# Side chains at the interface of an antibody Fv and ribosomal protein L14

The target is 60S ribosomal protein L14 from flowering plants (Mesangiospermae), possibly just one domain of it: MRYVEIGRLALVNYGKEYGRLLVIVDVIDQNKALVDAPDMVRSQMNLKRLSLTDIKIDIKRVPKKRALIEAMETAEGWNYQAGACKTQKGE

The starting binder is an antibody Fv: VH: QVQLRESGPGLVKPSQTLSLTCTVSGDSISSSLQRWNWIRQRPGRGLEWIGYIDSEGDTSYNPSLRSRIAISLETAKNQLSLRLSSVSAADTAIYYCARAQPKLYRWNLVRFIAFWGQGTLVTVSS VL: DIQMTQSPSSLSASVGDRVTITCRASHNIGFRLNWYQQKPGKAPKLLIYAASILESGVPSRFSGSGSRTDFTLTISSLQPEDFAAYYCQQEFGDSRTFGQGTRLEIK

Structure prediction before any mutation:
């Protein structure tokens, strides 16, 4: 099940940032979330612009950038270093 | 290793519906982040994308064919299907099913089409 | 809808030649451009993804460059096995479009 929650990975689903992978670091209200990724500035984004993935990482609310980067780099099913990704077991 | 195999009638009469099935082995058609494509190639011509379906059943279709296309999943059989209605001689082609490979590049998800079936020729003729 | 214009449509070259094939998108697609090779009677094979990243097992004489709207596939020293059709393909948004293809013939 794919819920809007802290640690949920999502993809930007249109616009010039189409296809960017990011994580929800806070839920602001029913329509907006605070999102971040290693190579972006943390910002608010309308949830309609996001397509949720099955992948959830274990982070606290509004983590420091270094902690976020470490969590995303070690997340199961993803390997950012080679531009590769893997599906998690039990997909 | 993912393997795809197209199947269906090799001959279809004009104005009828072309129906093809793609059987997937070595992976689940319900795997997340995957997109399952149909592509065709008319004799002596280039590749033409028909559409894709993702693991959630959401589709995207080539606008020039959209009114005639239906792509669906049959998850219990690990298959996807293509229906193309109201065919004519212009629809004679080799039809491929293919799976996109998801990869991260600069924290962007890309989905190049890495796994192709052998293709099946469909001829539209009276 | 994003249109992909590929040139030339056909090309003859000799073994050892440097070959360049171009692809132009009607819209800014960033790096979302893939190159495929198709030999006669076979399904296409991926060569390059994300405009410039060589797929595993593809010889290093193949390279890709470009961004936004203008893209180039280069074969630095043509080999006999490179006789094939070549296609660019955009993957921006939910649509996919192949270029019309370039048929490469070896003299």
């Amino acid at each position: 099940m794919r819920y809007v929650e802290i640690g949920r990975l999502a993809l930007v689903n249109y616009g010039k940032e189409y296809g960017r992978l990011l994580v929800i670091v806070d839920v602001i209200d029913q329509n907006k979330a605070l999102v971040d990724a290693p190579d972006m500035v943390r910002s608010q984004m309308n949830l309609k612009r996001l397509s949720l993935t099955d992948i959830k990482i274990d982070i606290k609310r509004v983590p420091k950038k270094r902690a976020l980067i470490e969590a995303m780099e070690t997340a199961e099913g993803w390997n950012y270093q080679a531009g590769a990704c893997k599906t998690q077991k039990g997909e | 290793q993912v393997q795809l195999r197209e199947s269906g009638p090799g001959l279809v009469k004009p104005s009828q519906t072309l129906s093809l099935t793609c059987t997937v082995s070595g992976d689940s058609i319900s795997s997340s982040l995957q997109r399952w494509n149909w592509i065709r190639q008319r004799p002596g011509r280039g590749l033409e994308w028909i559409g894709y379906i993702d693991s959630e059943g959401d589709t995207s279709y080539n606008p020039s064919l959209r009114s005639r296309i239906a792509i669906s999943l049959e998850t219990a059989k690990n298959q996807l299907s293509l229906r193309l209605s109201s065919v004519s001689a212009a629809d004679t082609a080799i039809y491929y099913c293919a799976r996109a490979q998801p990869k991260l590049y600069r924290w962007n998800l890309v989905r190049f089409i890495a796994f192709w079936g052998q293709g099946t020729l469909v001829t539209v003729s009276s | 809808d994003i249109q992909m214009t590929q040139s030339p449509s056909s090309l003859s070259a000799s073994v050892g030649d440097r070959v360049t094939i171009t692809c132009r998108a009607s819209h800014n697609i960033g790096f979302r451009l893939n190159w495929y090779q198709q030999k006669p009677g076979k399904a296409p094979k991926l060569l390059i993804y994300a405009a410039s990243i060589l797929e595993s097992g593809v010889p290093s004489r193949f390279s890709g460059s470009g961004s936004r709207t203008d893209f180039t596939l280069t074969i630095s020293s043509l080999q006999p096995e490179d006789f094939a059709a070549y296609y660019c393909q955009q993957e921006f948004g939910d649509s996919r479009t192949f270029g019309q293809g370039t048929r490469l013939e070896i003299k």

The site centers on the target's Tyr18, Gly19, Arg20 and Leu21, where a loop runs into a strand. Around them lie Leu11 on a strand, Arg2, Pro38 and Asp39 in loops, and a helical region containing Met72 and Glu73. CDR-H3 hydrogen-bonds to the Gly19 and Leu21 backbone, while H:Arg35, L:Arg32, L:Phe92 and L:Gly93 gather around Tyr18.

H: and L: mark the binder's heavy and light chains, each numbered sequentially, and unprefixed residues belong to the target. Every step makes swaps in the template, meaning the best design so far. All structures and outcomes here are a model's predictions, plausible but unmeasured.

## CDR-H3 and the light chain beside Tyr18 and Gly19

Step 1 is H:Ser55→Thr + H:Leu109→Phe. H:Ser55 in CDR-H2 has no steady contact, while H:Leu109 in CDR-H3 rests on Leu11 and forms a backbone hydrogen bond with Gly19. The predicted effect on binding is strongly unfavorable. The model finds no reliable pose. An aromatic ring may be too bulky beside Leu11, though the threonine could also contribute.

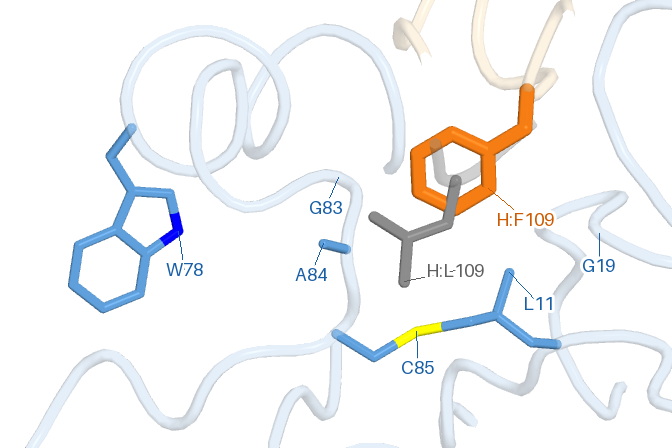
H:Leu109→Phe near Leu11 and Gly19, with the old side chain gray, the new one orange and target residues blue. Here and below, any dashes link polar atoms that lie close in one sampled model; the discussion ignores those that don't recur across predictions.

Step 2 changes the same leucine alone, with H:Leu109→Pro. If you make this swap, predicted binding drops sharply. No dependable pose emerges. Proline has no amide hydrogen and restricts the backbone, so it probably disturbs the pairing with Gly19, besides having less reach toward Leu11.

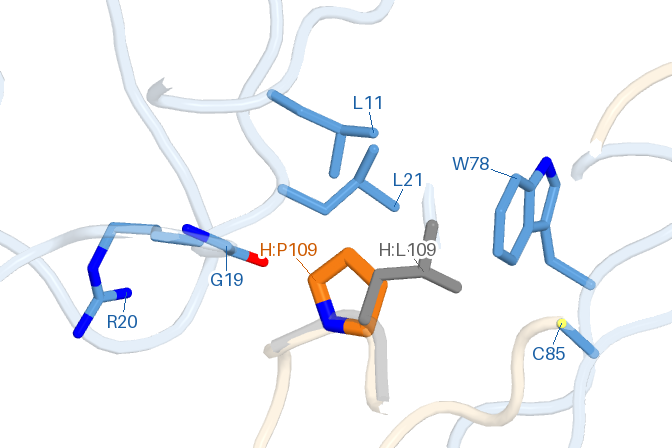
H:Leu109→Pro laid onto the template's pose, near Leu11, Gly19 and Leu21.

Step 3 is H:Arg106→Glu + L:Arg32→Gly. H:Arg106 in CDR-H3 only grazes Asp39, while L:Arg32 in CDR-L1 lies against Tyr18 and hydrogen-bonds to its backbone. The mutant's modelled binding is greatly diminished, and its placement is uncertain. Either swap could be responsible: glutamate brings a like charge toward Asp39, and glycine has no side chain to offer Tyr18.

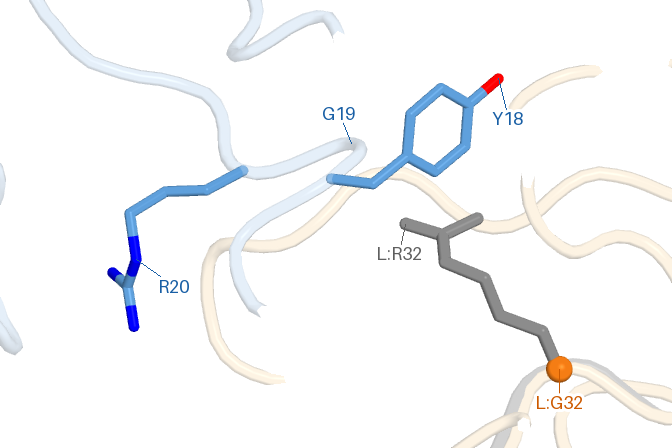
L:Arg32→Gly laid onto the template's pose, beside Tyr18 and Gly19.

Step 4, L:Arg32→Thr + L:Tyr49→Phe, replaces that same Tyr18 partner along with a framework tyrosine that has no regular target contact. The pair makes predicted binding much weaker, again without a credible pose. Threonine is probably too short to stand in for arginine, although the framework swap isn't tested separately.

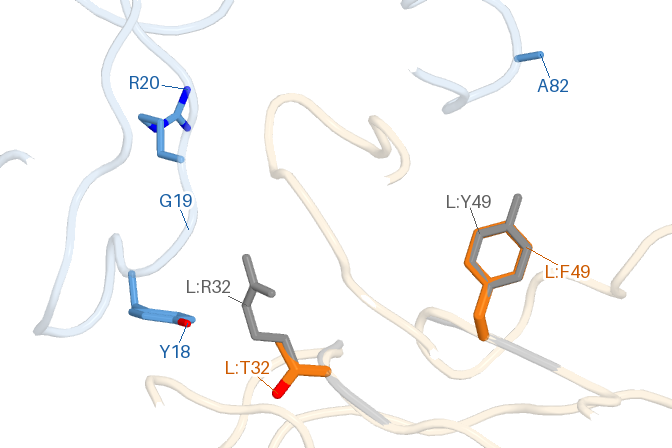
L:Arg32→Thr + L:Tyr49→Phe laid onto the template's pose, with Tyr18, Gly19 and Ala82.

Step 5 is H:Ser31→Asp + H:Leu109→Ile, pairing a CDR-H1 serine that stays clear of the target with the leucine on Leu11. Against the template, this variant loses on predicted affinity, though by less than the earlier ones. The model can't place it confidently. Isoleucine matches leucine's size but branches next to the backbone, so shape may matter here as well as hydrophobicity. The added aspartate clouds that reading.

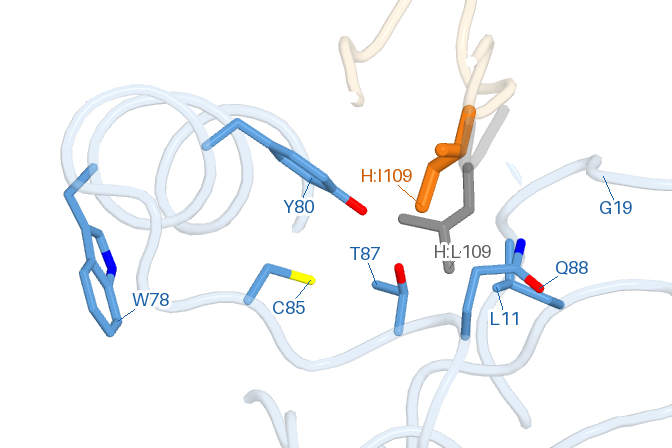
H:Leu109→Ile near Leu11, Gly19 and Trp78.

## The base of CDR-H3, and CDR-H2 at Arg2

Step 6, H:Gln101→Asp, changes a CDR-H3 residue with no lasting target contact. It has essentially no effect on computed binding. The pose shifts, but the aspartate finds no partner either, which may be why it matters so little in this template.

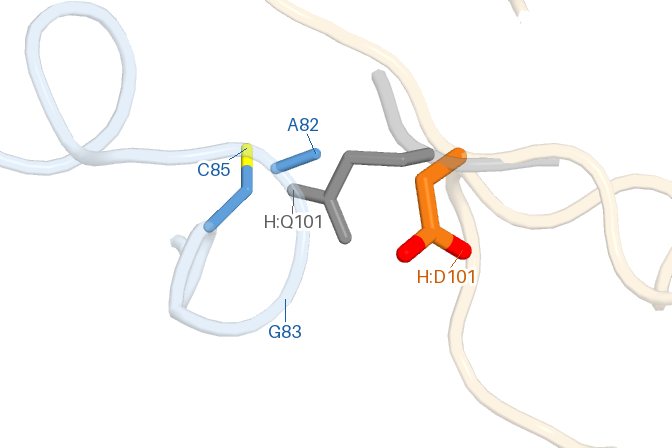
H:Gln101→Asp with Ala82, Gly83 and Cys85.

Step 7 is H:Glu56→Tyr, at a CDR-H2 glutamate that leans on Arg2 and forms a salt bridge with it. With this swap, predicted binding stays about where it is. Tyrosine hydrogen-bonds to Arg2 and packs against Lys86, apparently a fair exchange for the charge pair. The starting design remains the template.

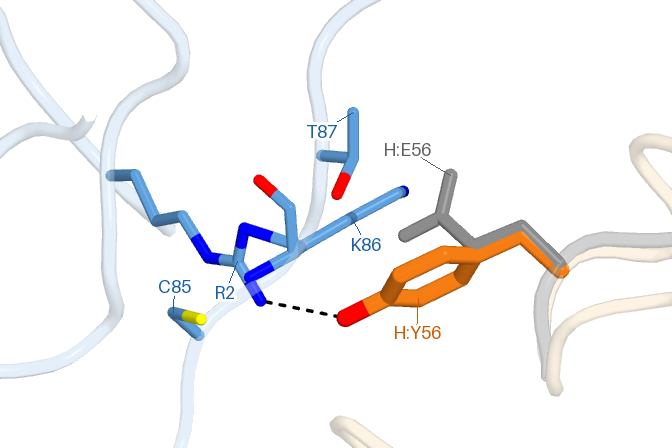
H:Glu56→Tyr near Arg2 and Lys86, with the old binder laid onto the new pose.

## Around the Gly15 to Arg20 segment

Step 8 is H:Asn108→Phe. This CDR-H3 asparagine sits on Gly19 and Arg20 and hydrogen-bonds to the Arg20 backbone. The mutant's predicted binding is enhanced, and it becomes the template. In a shifted pose, phenylalanine covers Glu17 as well as Gly19 and Arg20. Glycine leaves the backbone exposed, and a flat ring lying across it plausibly repays the lost hydrogen bond.

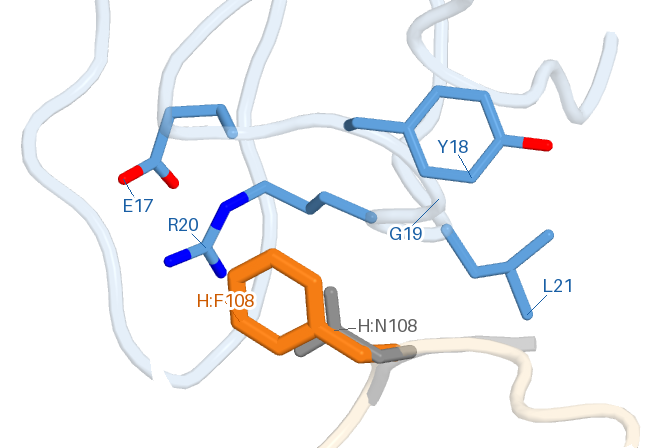
H:Asn108→Phe beside Glu17, Gly19 and Arg20.

Step 9, H:Gln101→His + L:Arg32→Thr, combines the noncontacting glutamine with the arginine that holds Tyr18. It makes modelled binding far weaker, and no trustworthy pose results. Threonine has now fared badly with two different companion swaps, which casts suspicion on losing the arginine without clearing the histidine.

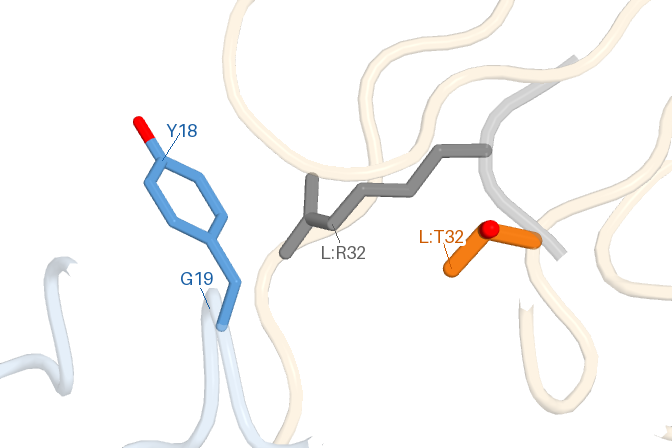
L:Arg32→Thr beside Tyr18 and Gly19.

Step 10 is H:Gln34→Val + L:Phe92→Tyr. H:Gln34 in CDR-H1 has no consistent contact, and L:Phe92 in CDR-L3 now rests on Gly15 and Tyr18. This variant beats the template on predicted affinity, and both swaps carry forward. Tyrosine stays on Tyr18 and adds a hydrogen bond to the Gly15 backbone, while valine just brushes Gln81. The pose moves, so that H:Ser32 gains a hydrogen bond to Asp54 and H:Trp107 stops packing on Leu21. Either new bond could help, and the credit can't be divided between the swaps.

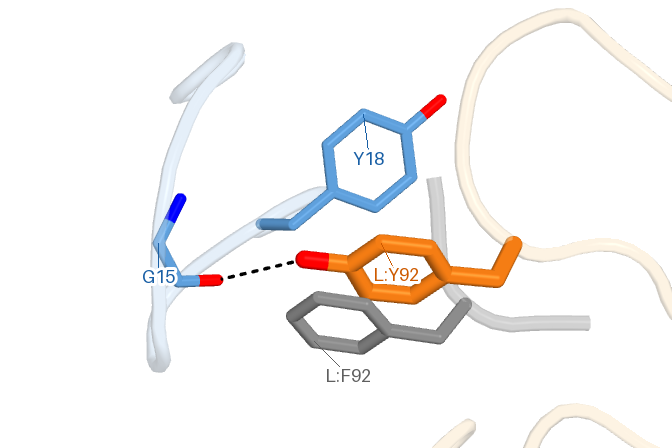
L:Phe92→Tyr beside Gly15 and Tyr18.

## CDR-H3 and its neighbors

Step 11 repeats H:Gln101→Asp in the new template, where the glutamine lightly touches Gln81. This time the prediction is strongly unfavorable. Aspartate makes no steady contact and the pose shifts. H:Trp107 picks up Trp78, but H:Ser32 loses its bond to Asp54 and H:Glu56 no longer packs on Arg2. The cost seems to come from that rearrangement, so a swap that is neutral in one background needn't be neutral in another.

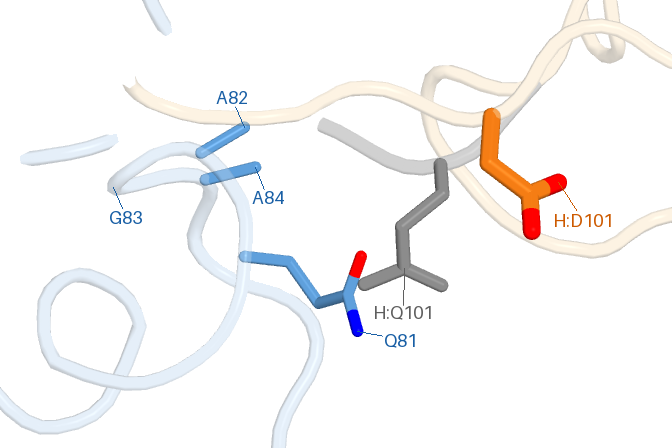
H:Gln101→Asp near Gln81 and Ala82.

Step 12 is H:Phe108→Leu, replacing a ring that now spans Glu17 through Arg20. If you make it, expected binding falls steeply, and the model settles on no pose. Hydrophobicity alone doesn't seem to be enough. Leucine offers neither phenylalanine's flat face nor the hydrogen bond of the original asparagine.

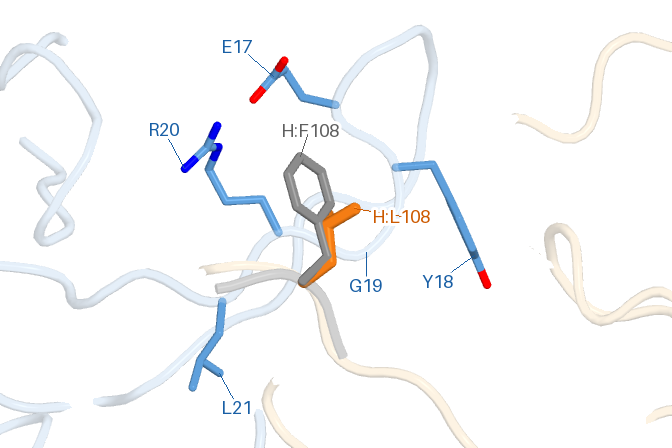
H:Phe108→Leu laid onto the template's pose, beside Glu17, Tyr18, Gly19 and Arg20.

Step 13 is H:Pro102→Asp + L:Arg32→Gln. The CDR-H3 proline packs against Gln81, and the arginine still holds Tyr18 by ring and backbone. The mutant's predicted binding is heavily diminished, with no convincing pose. Glutamine can donate hydrogen bonds but lacks arginine's reach and charge. Removing proline may also loosen CDR-H3, so both remain suspects.

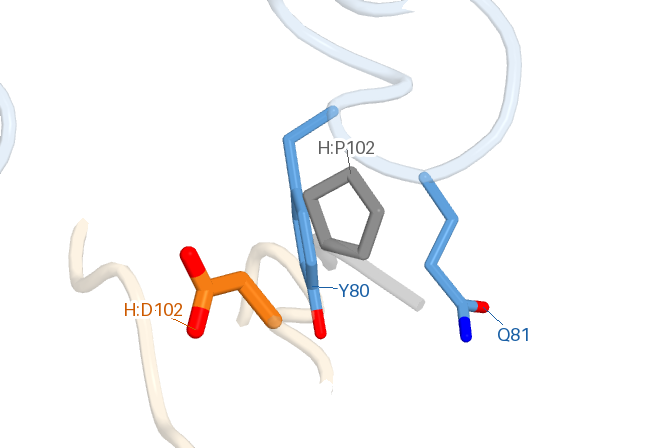
H:Pro102→Asp near Tyr80 and Gln81.

Step 14 is H:Ser32→Met + H:Arg111→Asn. The CDR-H1 serine hydrogen-bonds to Asp54 and touches Ile55, while the CDR-H3 arginine only skims Leu11. Together the swaps make computed binding much weaker. Methionine packs on Thr53, Asp54 and Ile55 but forms no hydrogen bond, and asparagine has no steady partner. The pose shifts and H:Glu56 loses its packing on Arg2. Covering a carboxylate with a nonpolar group may be costly, though the lost arginine could matter too.

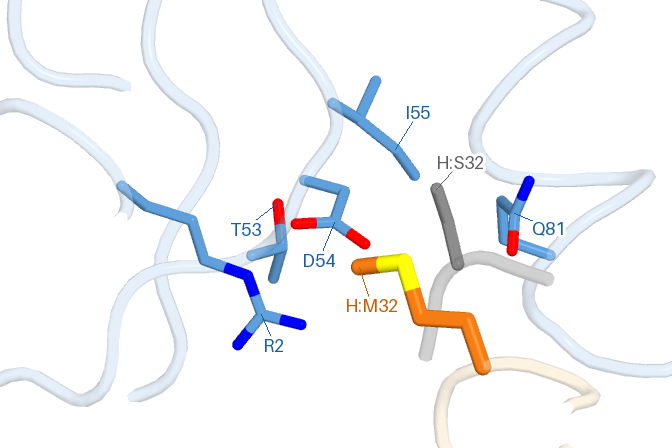
H:Ser32→Met near Thr53, Asp54 and Ile55.

Step 15, H:Phe108→Arg, returns to the ring lying over Glu17 through Arg20. Against the template, the variant loses badly on predicted affinity, and no reliable pose is found. Arginine might pair with Glu17, but it would also sit next to Arg20, and its flexible chain is probably a poor substitute for a rigid ring.

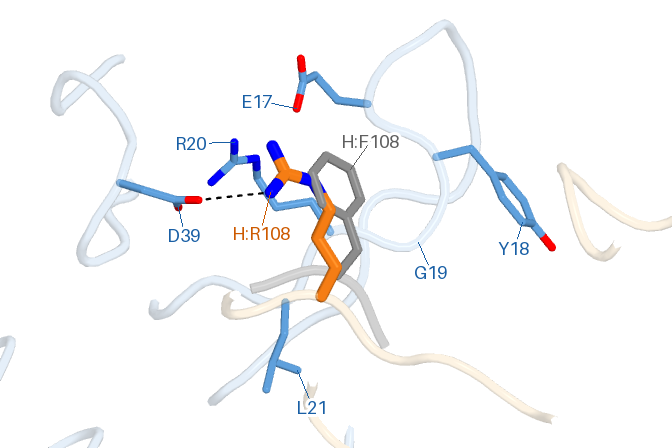
H:Phe108→Arg near Glu17, Gly19 and Arg20.

Step 16 is H:Trp107→Phe. This CDR-H3 tryptophan pairs with Leu21 backbone to backbone and contacts Pro38, Asp39, Met72 and Glu73. The predicted effect is unfavorable, though less severely. Phenylalanine keeps the backbone bond and Asp39 and meets Tyr80, but lets go of Pro38, Met72 and Glu73. In the shifted pose, the salt bridge from H:Glu56 to Arg2 also disappears. The larger indole seems necessary to span loop and helix.

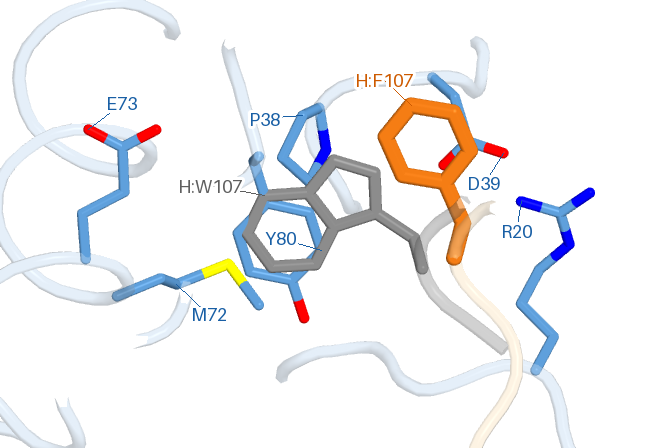
H:Trp107→Phe among Pro38, Asp39, Met72, Glu73 and Tyr80.

## CDR-H2 and CDR-L3

Step 17 is H:Glu56→Ser + L:Tyr92→Asp. The glutamate packs and forms a salt bridge with Arg2, but now also sits close to the like-charged Asp54. The tyrosine lies on Tyr18 and bonds to the Gly15 backbone. If you make both swaps, predicted binding goes up, and this becomes the template. The pose shifts, serine hydrogen-bonds to Arg2, and aspartate hardly reaches Tyr18. Relief of repulsion from Asp54 is a reasonable guess, but neither swap is isolated, and the contacts don't explain why losing the ring is tolerated.

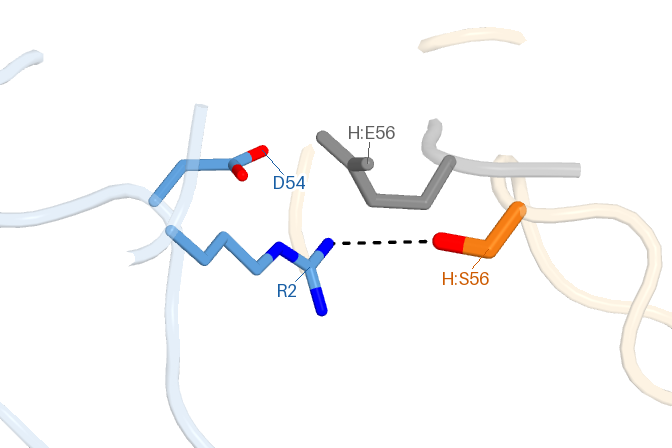
H:Glu56→Ser near Arg2 and Asp54.

Step 18 is L:Gly93→Gln, at a CDR-L3 glycine whose backbone hydrogen-bonds to Tyr18. The mutant's modelled binding is enhanced, and the swap is kept. Glutamine retains that bond, packs on Tyr18 and hydrogen-bonds to the Gly15 backbone, while a shift in pose brings H:Leu104 onto Tyr80. It appears to take over the contacts L:Tyr92 used to make.

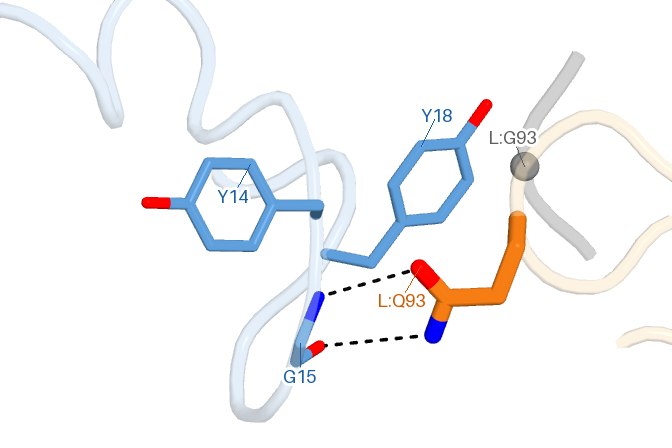
L:Gly93→Gln beside Tyr14, Gly15 and Tyr18.

## The whole interface

The best design overall is the one from step 18, carrying H:Gln34→Val + H:Glu56→Ser + H:Asn108→Phe + L:Phe92→Asp + L:Gly93→Gln. It is predicted to bind far better than the start, with a confidently modelled interface.

Its sequence is: VH: QVQLRESGPGLVKPSQTLSLTCTVSGDSISSSLVRWNWIRQRPGRGLEWIGYIDSSGDTSYNPSLRSRIAISLETAKNQLSLRLSSVSAADTAIYYCARAQPKLYRWFLVRFIAFWGQGTLVTVSS VL: DIQMTQSPSSLSASVGDRVTITCRASHNIGFRLNWYQQKPGKAPKLLIYAASILESGVPSRFSGSGSRTDFTLTISSLQPEDFAAYYCQQEDQDSRTFGQGTRLEIK

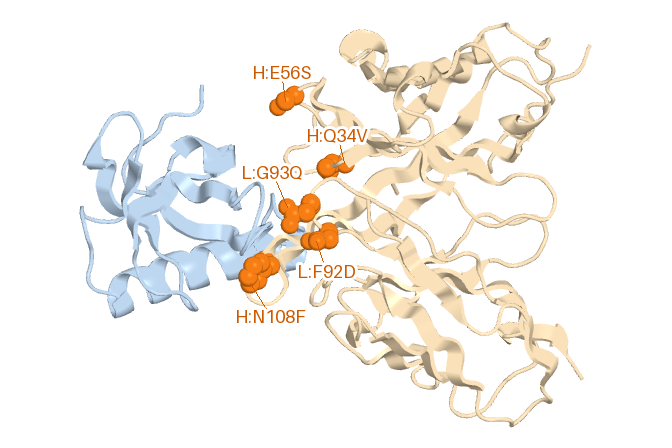
The final complex, with the target pale blue, the binder pale orange and side chains that differ from the start as orange spheres.

The predictions favor a CDR-H3 that pairs with the backbone of Gly19 and Leu21 and presents well-fitted hydrophobic side chains. That means the large indole of H:Trp107 between Pro38 and the Met72 helix, the flat ring of H:Phe108 over Glu17, Gly19 and Arg20, and H:Leu109 on Leu11. H:Leu104, never varied, adds packing on Leu21 and Tyr80.

They also favor surrounding Tyr18 with long hydrogen-bonding side chains: H:Arg35, L:Arg32 and L:Gln93, the last of which also reaches Gly15. Every variant lacking L:Arg32 fares far worse, although each carries a second swap. The Arg2 salt bridge looks dispensable, and a neutral polar residue serves at H:56.

By the same predictions, avoid proline at H:109 and be wary of phenylalanine or isoleucine there. Avoid a smaller ring at H:107, leucine or arginine at H:108, and aspartate at H:101 once the pose resembles that of step 10. Recheck any apparently harmless swap whenever the template changes.